Mutational analysis of a minibinder against an OmpH family protein

The starting design was a 63-residue, three-helix minibinder modelled against a helical surface of an OmpH family outer membrane protein from Chromatiales. All structures and binding outcomes here were computed, and none has been tested by experiment.

Target sequence: MIRLVQRLVFLTVALCAPLLAQGAEDVKIGFVNSSVLLEQAPQAERAKQKLEQEFSAREEELRQLRQEIQGLEGRLNREGVTMTDSDRSELERELNRKLRDLQRQQSNFRDDLNLRKNEELGKLQRLVLEAIREVARDKGYDLVLSEGVVYSADRVELTEDVLDRLEQKGR

Starting binder: MKEEAFELFQRFQDYLDEAFEELQRAQREATDDEGRRRYRQLLIALADLSPDPFEPFLREFFR

Folding the sequences together gives this model.
């Protein structure tokens, strides 16, 4: 009786072992270095070039305004003592007005550039996130980490795969 | 690191703007022509010292 029960128990355990192994699935976890993706994606270079084109005329205007200020200061230094009081006062008022205009335009240029940078970075971050999701889905990843990772083995690294996807989508 | 460098650059530009405003105020309040001339010269020097904000910004954005 005891030997028969031991044989049945042993047979039952042996039959259940494959079912337990068949039901156990590994969680597939990946890692991306999102800083590398934001830095090296071709879409980042296009955003940089877009901002350069958008702001180049205003940058040139600031440069020209600085040159005008230097020219007026030079004229005032060379000719100020031989001018009438009225002409000298007019030149001084024009110079002071251009100095105020320069400060205002420099401040506005910086503020507008920061706003546009944040907008383009926001667009780039969304594109990178979408590319990560696409690669993760295609390769069967369950979770992808990007921050708070002290160590990742090369076999869990997705950064190059995501960068390749971004390169396919861009130029 | 990139965020810290960009914040330092923006703080530097804020200081330049504050200095510009203070020098303009001092020029308006100056009581003699020599004082007004010296403040004007400082304003022009400060304007020439101001960095091109575009290149440092782009370097920080992509690095």
């Amino acid at each position: 009786m005891i030997r028969l029960v031991q044989r049945l128990v042993f047979l039952t355990v042996a039959l259940c072992a494959p079912l337990l192994a068949q039901g156990a699935e590994d969680v597939k976890i990946g890692f991306v270095n999102s800083s590398v993706l934001l830095e090296q994606a071709p879409q980042a270079e296009r955003a940089k070039q877009k901002l350069e084109q958008e702001f180049s005329a205003r940058e040139e205007e600031l440069r020209q305004l600085r040159q005008e200020i230097q020219g007026l200061e030079g004229r005032l230094n060379r000719e100020g003592v031989t001018m009438t009081d009225s002409d000298r006062s007019e030149l001084e008022r024009e110079l002071n007005r251009k100095l105020r205009d320069l400060q205002r335009q420099q401040s506005n240029f910086r503020d507008d550039l920061n706003l546009r940078k944040n907008e383009e970075l926001g667009k780039l971050q969304r594109l990178v996130l979408e590319a990560i999701r696409e690669v993760a889905r295609d390769k069967g990843y369950d979770l992808v980490l990007s921050e708070g990772v002290v160590y990742s083995a090369d076999r869990v690294e997705l950064t190059e795969d995501v960068l390749d996807r971004l390169e396919q989508k861009g130029r | 690191m990139k965020e810290e460098a960009f914040e330092l650059f923006q703080r530097f530009q804020d200081y330049l703007d504050e200095a510009f405003e203070e020098l303009q105020r001092a020029q308006r309040e100056a009581t003699d022509d020599e004082g007004r001339r010296r403040y004007r010269q400082l304003l022009i020097a400060l304007a020439d010292l101001s960095p091109d904000p575009f290149e440092p910004f782009l370097r920080e954005f992509f690095r």

Binder helix 1 ran along the target from Asn96 to Lys117, with its Asp14 and Asp17 forming salt bridges to target Arg110. Helix 2 lay against target Ile69, Glu73, Leu95 and Leu99, while helix 3 placed phenylalanines against target Leu51, Phe55, Leu113 and Lys117. Each trial mutated the best design so far, called the current lead.

1. According to the prediction, Gln27 to Met, Phe54 to Met and Phe57 to Gln made the binder no better or worse at holding the target. Met27 replaced a hydrogen bond to target Asn96 with packing. In helix 3, Met54 kept target Phe55 and Leu113 covered, perhaps offsetting polar Gln57, which only grazed the surface. The starting design remained the lead.

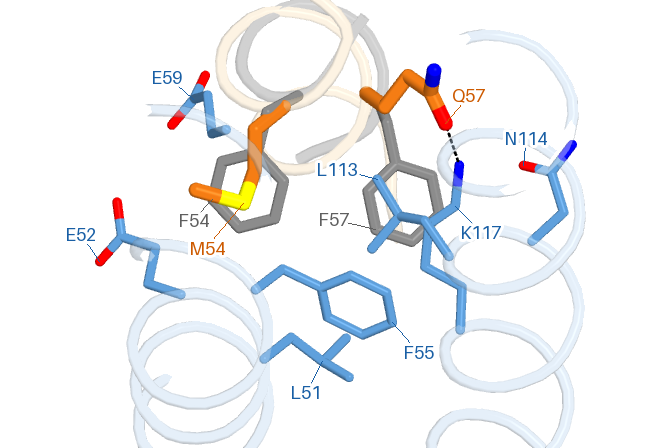
Phe54 to Met and Phe57 to Gln near target Leu51, Phe55 and Leu113, with old side chains gray, new ones orange and target residues blue. In every panel, a dashed line is a polar contact in that particular model; the text goes by what most predictions agree on, which may be fewer bonds.

2. Carrying Gln13 to Glu, Phe54 to Gly and Phe57 to Thr, the binder was predicted to bind like the current lead, which was kept. Gly54 surrendered nearly all the ring's packing, and Thr57 retained only target Leu113. New salt bridges, from Glu13 to target Arg110 and from binder Asp52 to target Arg66, may have compensated.

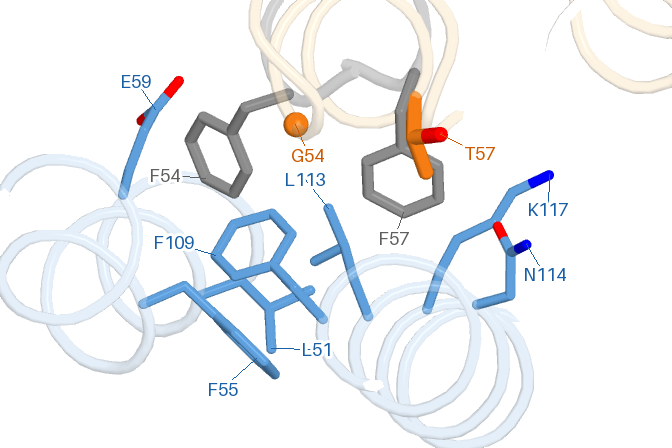
Phe54 to Gly and Phe57 to Thr near target Phe55, Phe109 and Leu113.

3. Introducing Gln10 to Ser, Arg40 to His and Phe57 to Ile lowered predicted binding, and the variant was dropped. It could not be placed reliably, so its contacts were unknown. In the lead, Arg40 of helix 2 paired with target Glu73 and rested on Leu95, a reach that shorter, mostly neutral histidine might lack.

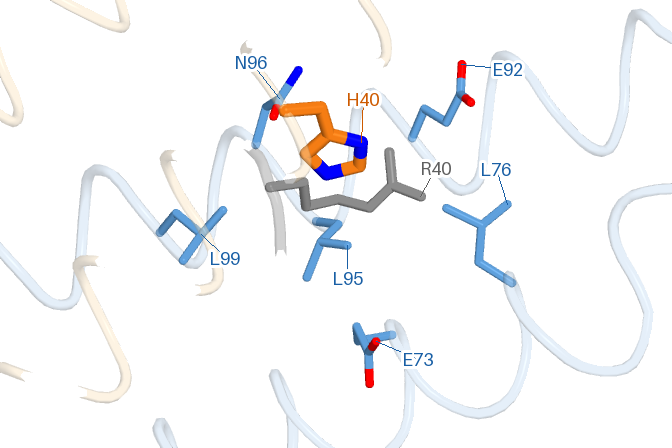
Arg40 to His near target Glu73, Glu92 and Leu95.

4. Predicted affinity after Phe6 to Tyr, Asp48 to Gln and Phe61 to Tyr was essentially unchanged, and the lead stood. Tyr6 still packed on target Lys117 and added a hydrogen bond to Asn114. In a possible trade-off, Gln48 lost the hydrogen bond to target Gln70, and Tyr61 loosened from Lys117 and Leu121.

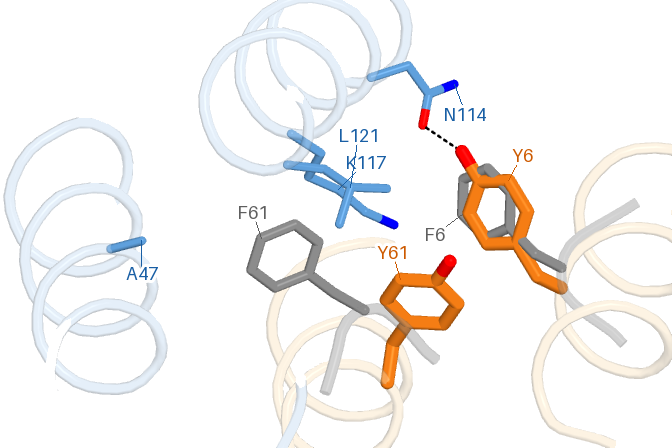
Phe6 to Tyr and Phe61 to Tyr near target Asn114, Lys117 and Leu121.

5. The predicted affinity of the variant with Asp17 to Asn, Ala47 to Leu and Pro53 to Ala came out even with the current lead, which was retained. Neutral Asn17 lost the salt bridge to target Arg110, and Ala53 left Phe109. The larger Leu47 in helix 2 reached target Leu99, Leu102 and Gln103, plausibly balancing those losses.

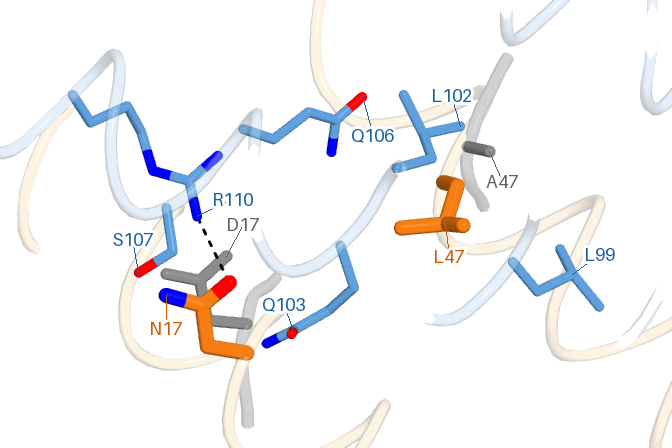
Ala47 to Leu and Asp17 to Asn near target Leu99, Leu102 and Arg110.

6. In the prediction, Arg40 to His, Phe61 to Thr and Arg63 to Gly made the binder worse at holding the target, and they were discarded. No dependable arrangement emerged. His40 recurred from trial 3, but the ring at binder position 61, which had packed on target Lys117 and Leu121, was also gone, leaving the cause unresolved.

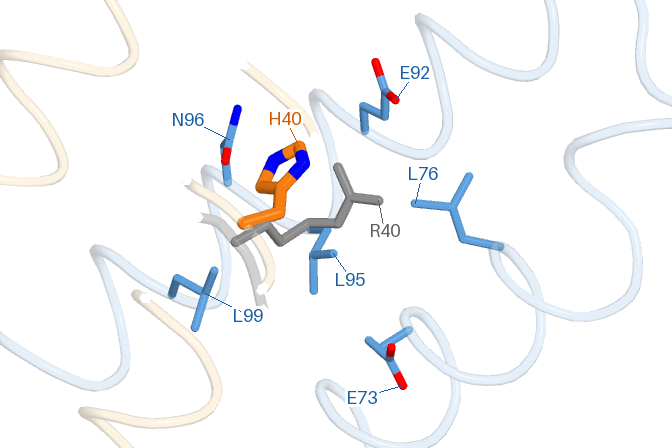
Arg40 to His beside target Glu73, Leu95 and Leu99.

7. With Lys2 to Phe, Arg40 to Tyr and Asp52 to Glu, the binder was expected to bind worse than the current lead and was set aside. Its placement was again uncertain. Lys2 had made no lasting contact, and Glu52 kept a negative charge that had sat near target Glu59. Together with the histidine variants, this hinted that rings fitted poorly at binder position 40.

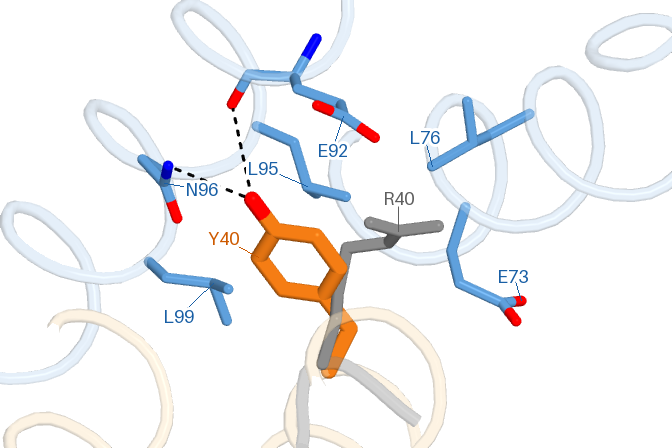
Arg40 to Tyr near target Glu73, Leu95 and Asn96.

8. Introducing Gln27 to Thr, Phe54 to His and Phe57 to Gln reduced computed binding, so the lead was kept. No reliable complex was obtained. Gln57 had been tolerated in trial 1, which pointed toward Thr27, perhaps too short to reach target Asn96, or His54, a polar ring where phenylalanine had met target Leu51, Phe55 and Leu113.

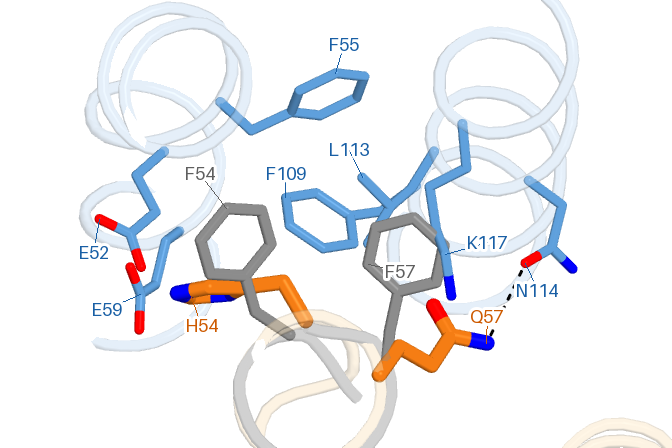
Phe54 to His and Phe57 to Gln near target Phe55, Phe109 and Leu113.

9. Modelled affinity after Phe6 to Trp, Asp17 to Glu and Leu43 to Ile stayed about level, and none was adopted. Each preserved its chemistry and its partner: Trp6 packed on target Lys117, Ile43 on Leu99, and Glu17 paired with Arg110. Glu17 also hydrogen-bonded to target Ser107, while binder Leu58 lost its packing on target Lys48 and Glu52.

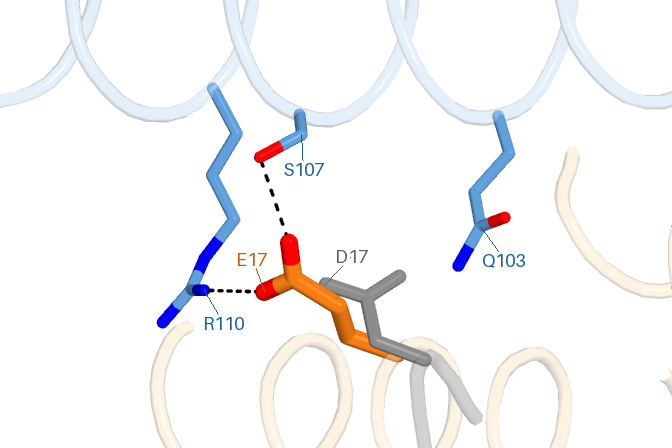
Asp17 to Glu near target Gln103, Ser107 and Arg110.

10. The variant with Gln24 to Arg, Gln27 to Asp and Ser50 to Phe came out behind the current lead in predicted affinity and was dropped. Without a trustworthy placement, the reason was unclear. Arg24 could have been repelled by target Arg100, Asp27 could have missed Asn96, or bulky Phe50 could have crowded Gln106.

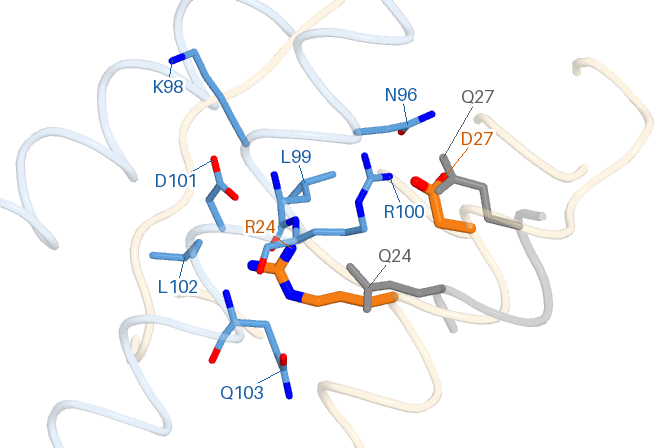
Gln24 to Arg and Gln27 to Asp near target Asn96 and Arg100, with the variant laid onto the earlier design's pose.

11. According to the prediction, Gln10 to Ser, Gln24 to Tyr and Ile44 to Ser left the binder's hold much the same, and the lead stood. Ser10 lost the hydrogen bond to target Asn114, and Ser44 traded packing on Ile69, Glu73 and Leu99 for a hydrogen bond to Glu73. Tyr24 may have compensated by packing on target Arg100 and hydrogen-bonding to the backbone there.

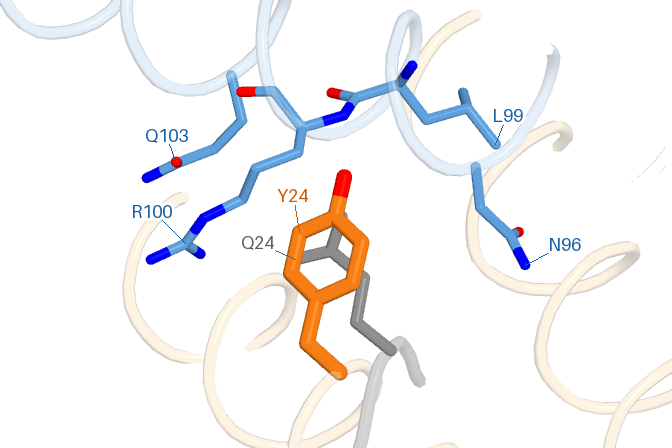
Gln24 to Tyr near target Leu99, Arg100 and Gln103.

12. Carrying Gln10 to Asn, Arg40 to Ile and Pro51 to Gln, the binder was predicted to bind far better than the current lead and replaced it. Asn10 kept the hydrogen bond to target Asn114. Ile40 gave up the Glu73 salt bridge and packed on target Glu92, Leu95 and Asn96, suggesting that a compact hydrophobic group suited this spot. Loop residue Gln51 met target Arg66 and Leu102, where proline had made no stable contact. The binder also shifted, pairing its Glu3 with target Lys117, so no single mutation could be credited.

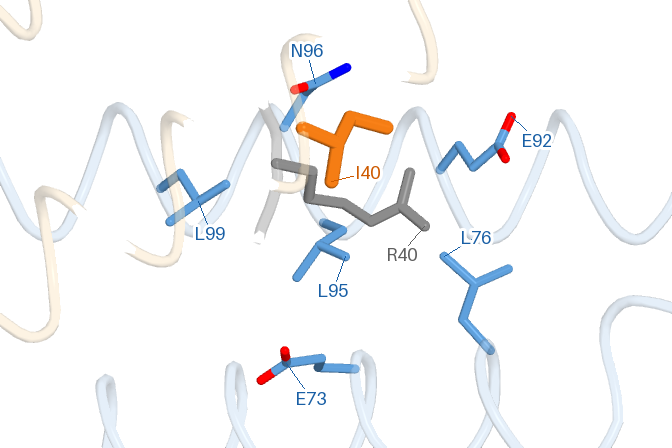
Arg40 to Ile near target Glu92, Leu95 and Asn96.

13. Introducing Gln13 to Met, Ala47 to Leu and Leu58 to Met raised predicted binding, and this variant became the lead. Met13 extended its packing from target Arg110 to Gln106. Leu47 packed on target Arg66, Ile69 and Leu102, and Met58 added Phe55 and Ser56 to the old contacts with Glu59 and Phe109. Longer nonpolar side chains probably filled the interface more fully, although Leu47 had brought no net gain in the different setting of trial 5.

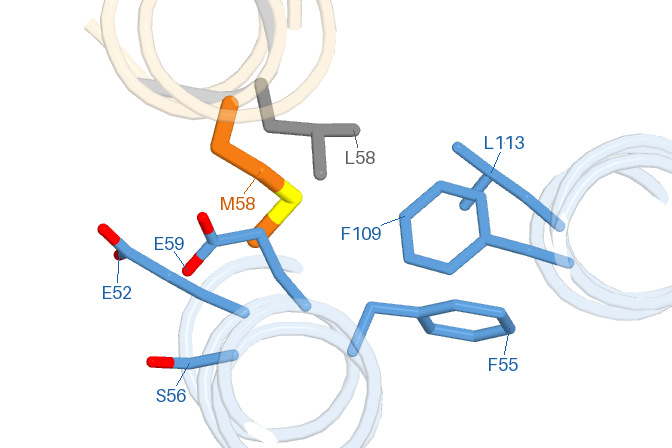
Leu58 to Met near target Phe55, Ser56, Glu59 and Phe109.

14. Predicted affinity after Arg28 to Asp, Pro53 to Ala and Phe61 to Tyr was reduced, and the trial 13 lead was kept. Positions 28 and 53 had little or no target contact before or after. Tyr61 packed on target Lys117 instead of Leu113 as the binder shifted, and binder Met1 left target Leu51. Tyr61 and Ala53 had each been tolerated earlier, so any cost from them likely depended on context.

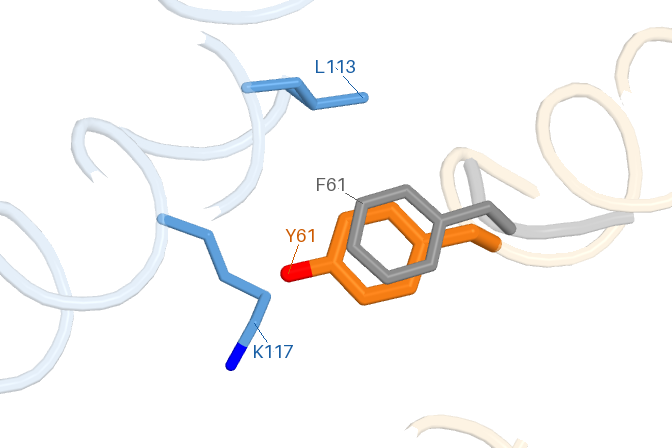
Phe61 to Tyr near target Leu113 and Lys117.

15. The computed affinity of the variant with Ala5 to Leu, Glu21 to Asp and Gln24 to Met fell behind the current lead, which was retained. Positions 5 and 21 stayed clear of the target. Met24 packed on target Asn96 and Arg100 but could not keep glutamine's hydrogen bond to Gln103. The binder moved, and its Met1, Glu3 and Phe6 lost contacts with target Leu51, Lys117 and Leu113, respectively.

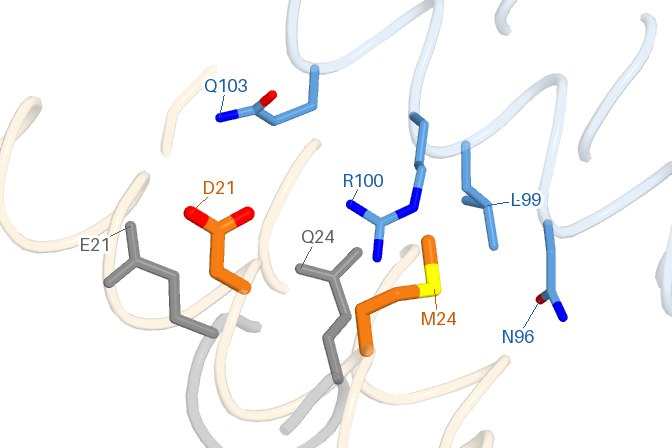
Gln24 to Met and Glu21 to Asp near target Asn96, Arg100 and Gln103.

16. In the prediction, Glu21 to Asp, Leu23 to Thr and Arg63 to Ser made the binder far worse at holding the target, and they were discarded. Ser63 lost a backbone hydrogen bond to target Lys48, and a shift broke the same N-terminal contacts. Positions 21 and 23 scarcely met the target, so contacts explained little there. Aspartate and threonine favor helices less than the residues they replaced and may have unsettled helix 1.

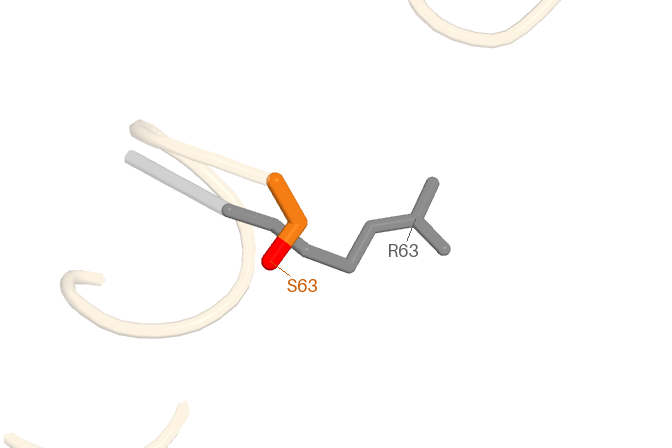
Arg63 to Ser, with the old binder laid onto the new pose and no target residue close enough to draw.

17. With Glu21 to Asp, Gln41 to Arg and Phe54 to Ile, the binder was expected to bind far worse than the current lead, which stood. Asp21 and Arg41 only brushed the target. Ile54 kept target Phe109 but exchanged Leu62 and Gln106 for Glu52, Phe55 and Glu59, and the N-terminal contacts broke again. The ring may have anchored the lead's position, though the recurring Asp21 confounded this reading.

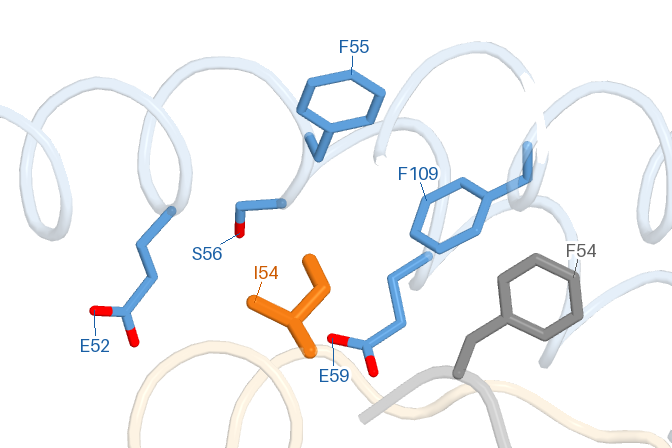
Phe54 to Ile near target Phe55, Glu59 and Phe109, with the old binder laid onto the new pose.

18. Introducing Met13 to Tyr, Phe54 to Met and Phe57 to Trp greatly lowered predicted binding, and the variant was dropped. Tyr13 lost target Gln106, both Met54 and Trp57 lost Phe109, and the shifted binder again shed its N-terminal contacts. Met and even Gly had been tolerated at position 54 of the starting design, so Phe54 may have mattered only after the binder settled into its later position.

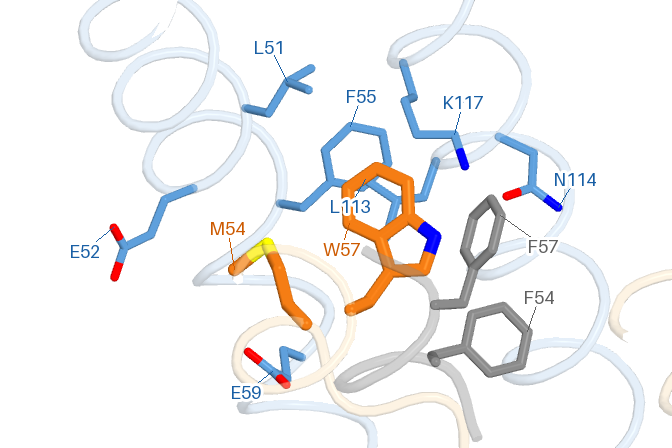
Phe54 to Met and Phe57 to Trp near target Phe55, Glu59 and Leu113, with the old binder laid onto the new pose.

The best design overall came from trial 13 and carried Asn10, Met13, Ile40, Leu47, Gln51 and Met58. Its interface was modelled with confidence, and its predicted binding was far better than that of the starting design.

Final binder: MKEEAFELFNRFMDYLDEAFEELQRAQREATDDEGRRRYIQLLIALLDLSQDPFEPFMREFFR

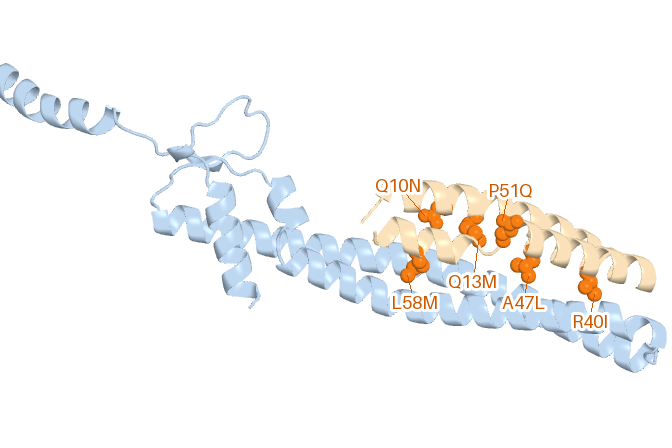
The whole final complex, with the target pale blue, the binder pale orange and side chains that differ from the start as orange spheres.

The predictions favored nonpolar packing along this target, supported by polar contacts from helix 1. In binder helix 3, that meant Phe54, Phe57, Met58 and Phe61 covering target Phe55, Leu62, Phe109 and Leu113. In helix 2, it meant aliphatic residues at 40, 43, 44 and 47 against the stretch from target Glu92 to Leu102 and the neighboring Arg66 and Ile69. In helix 1, acidic Asp14 and Asp17, polar Asn10 and nonpolar Phe9 and Met13 surrounded target Arg110. Binder Gln24 and Gln27 hydrogen-bonded to target Gln103 and Asn96, while Met1, Glu3 and Phe6 held target Leu51, Lys117 and Leu113.

The predictions disfavored variants with His or Tyr at binder position 40, Asp at 21, or a replacement for Phe54 in the final design, as well as shifts that loosened the N-terminal contacts. Because mutations were always made in groups, each of these preferences remained an inference.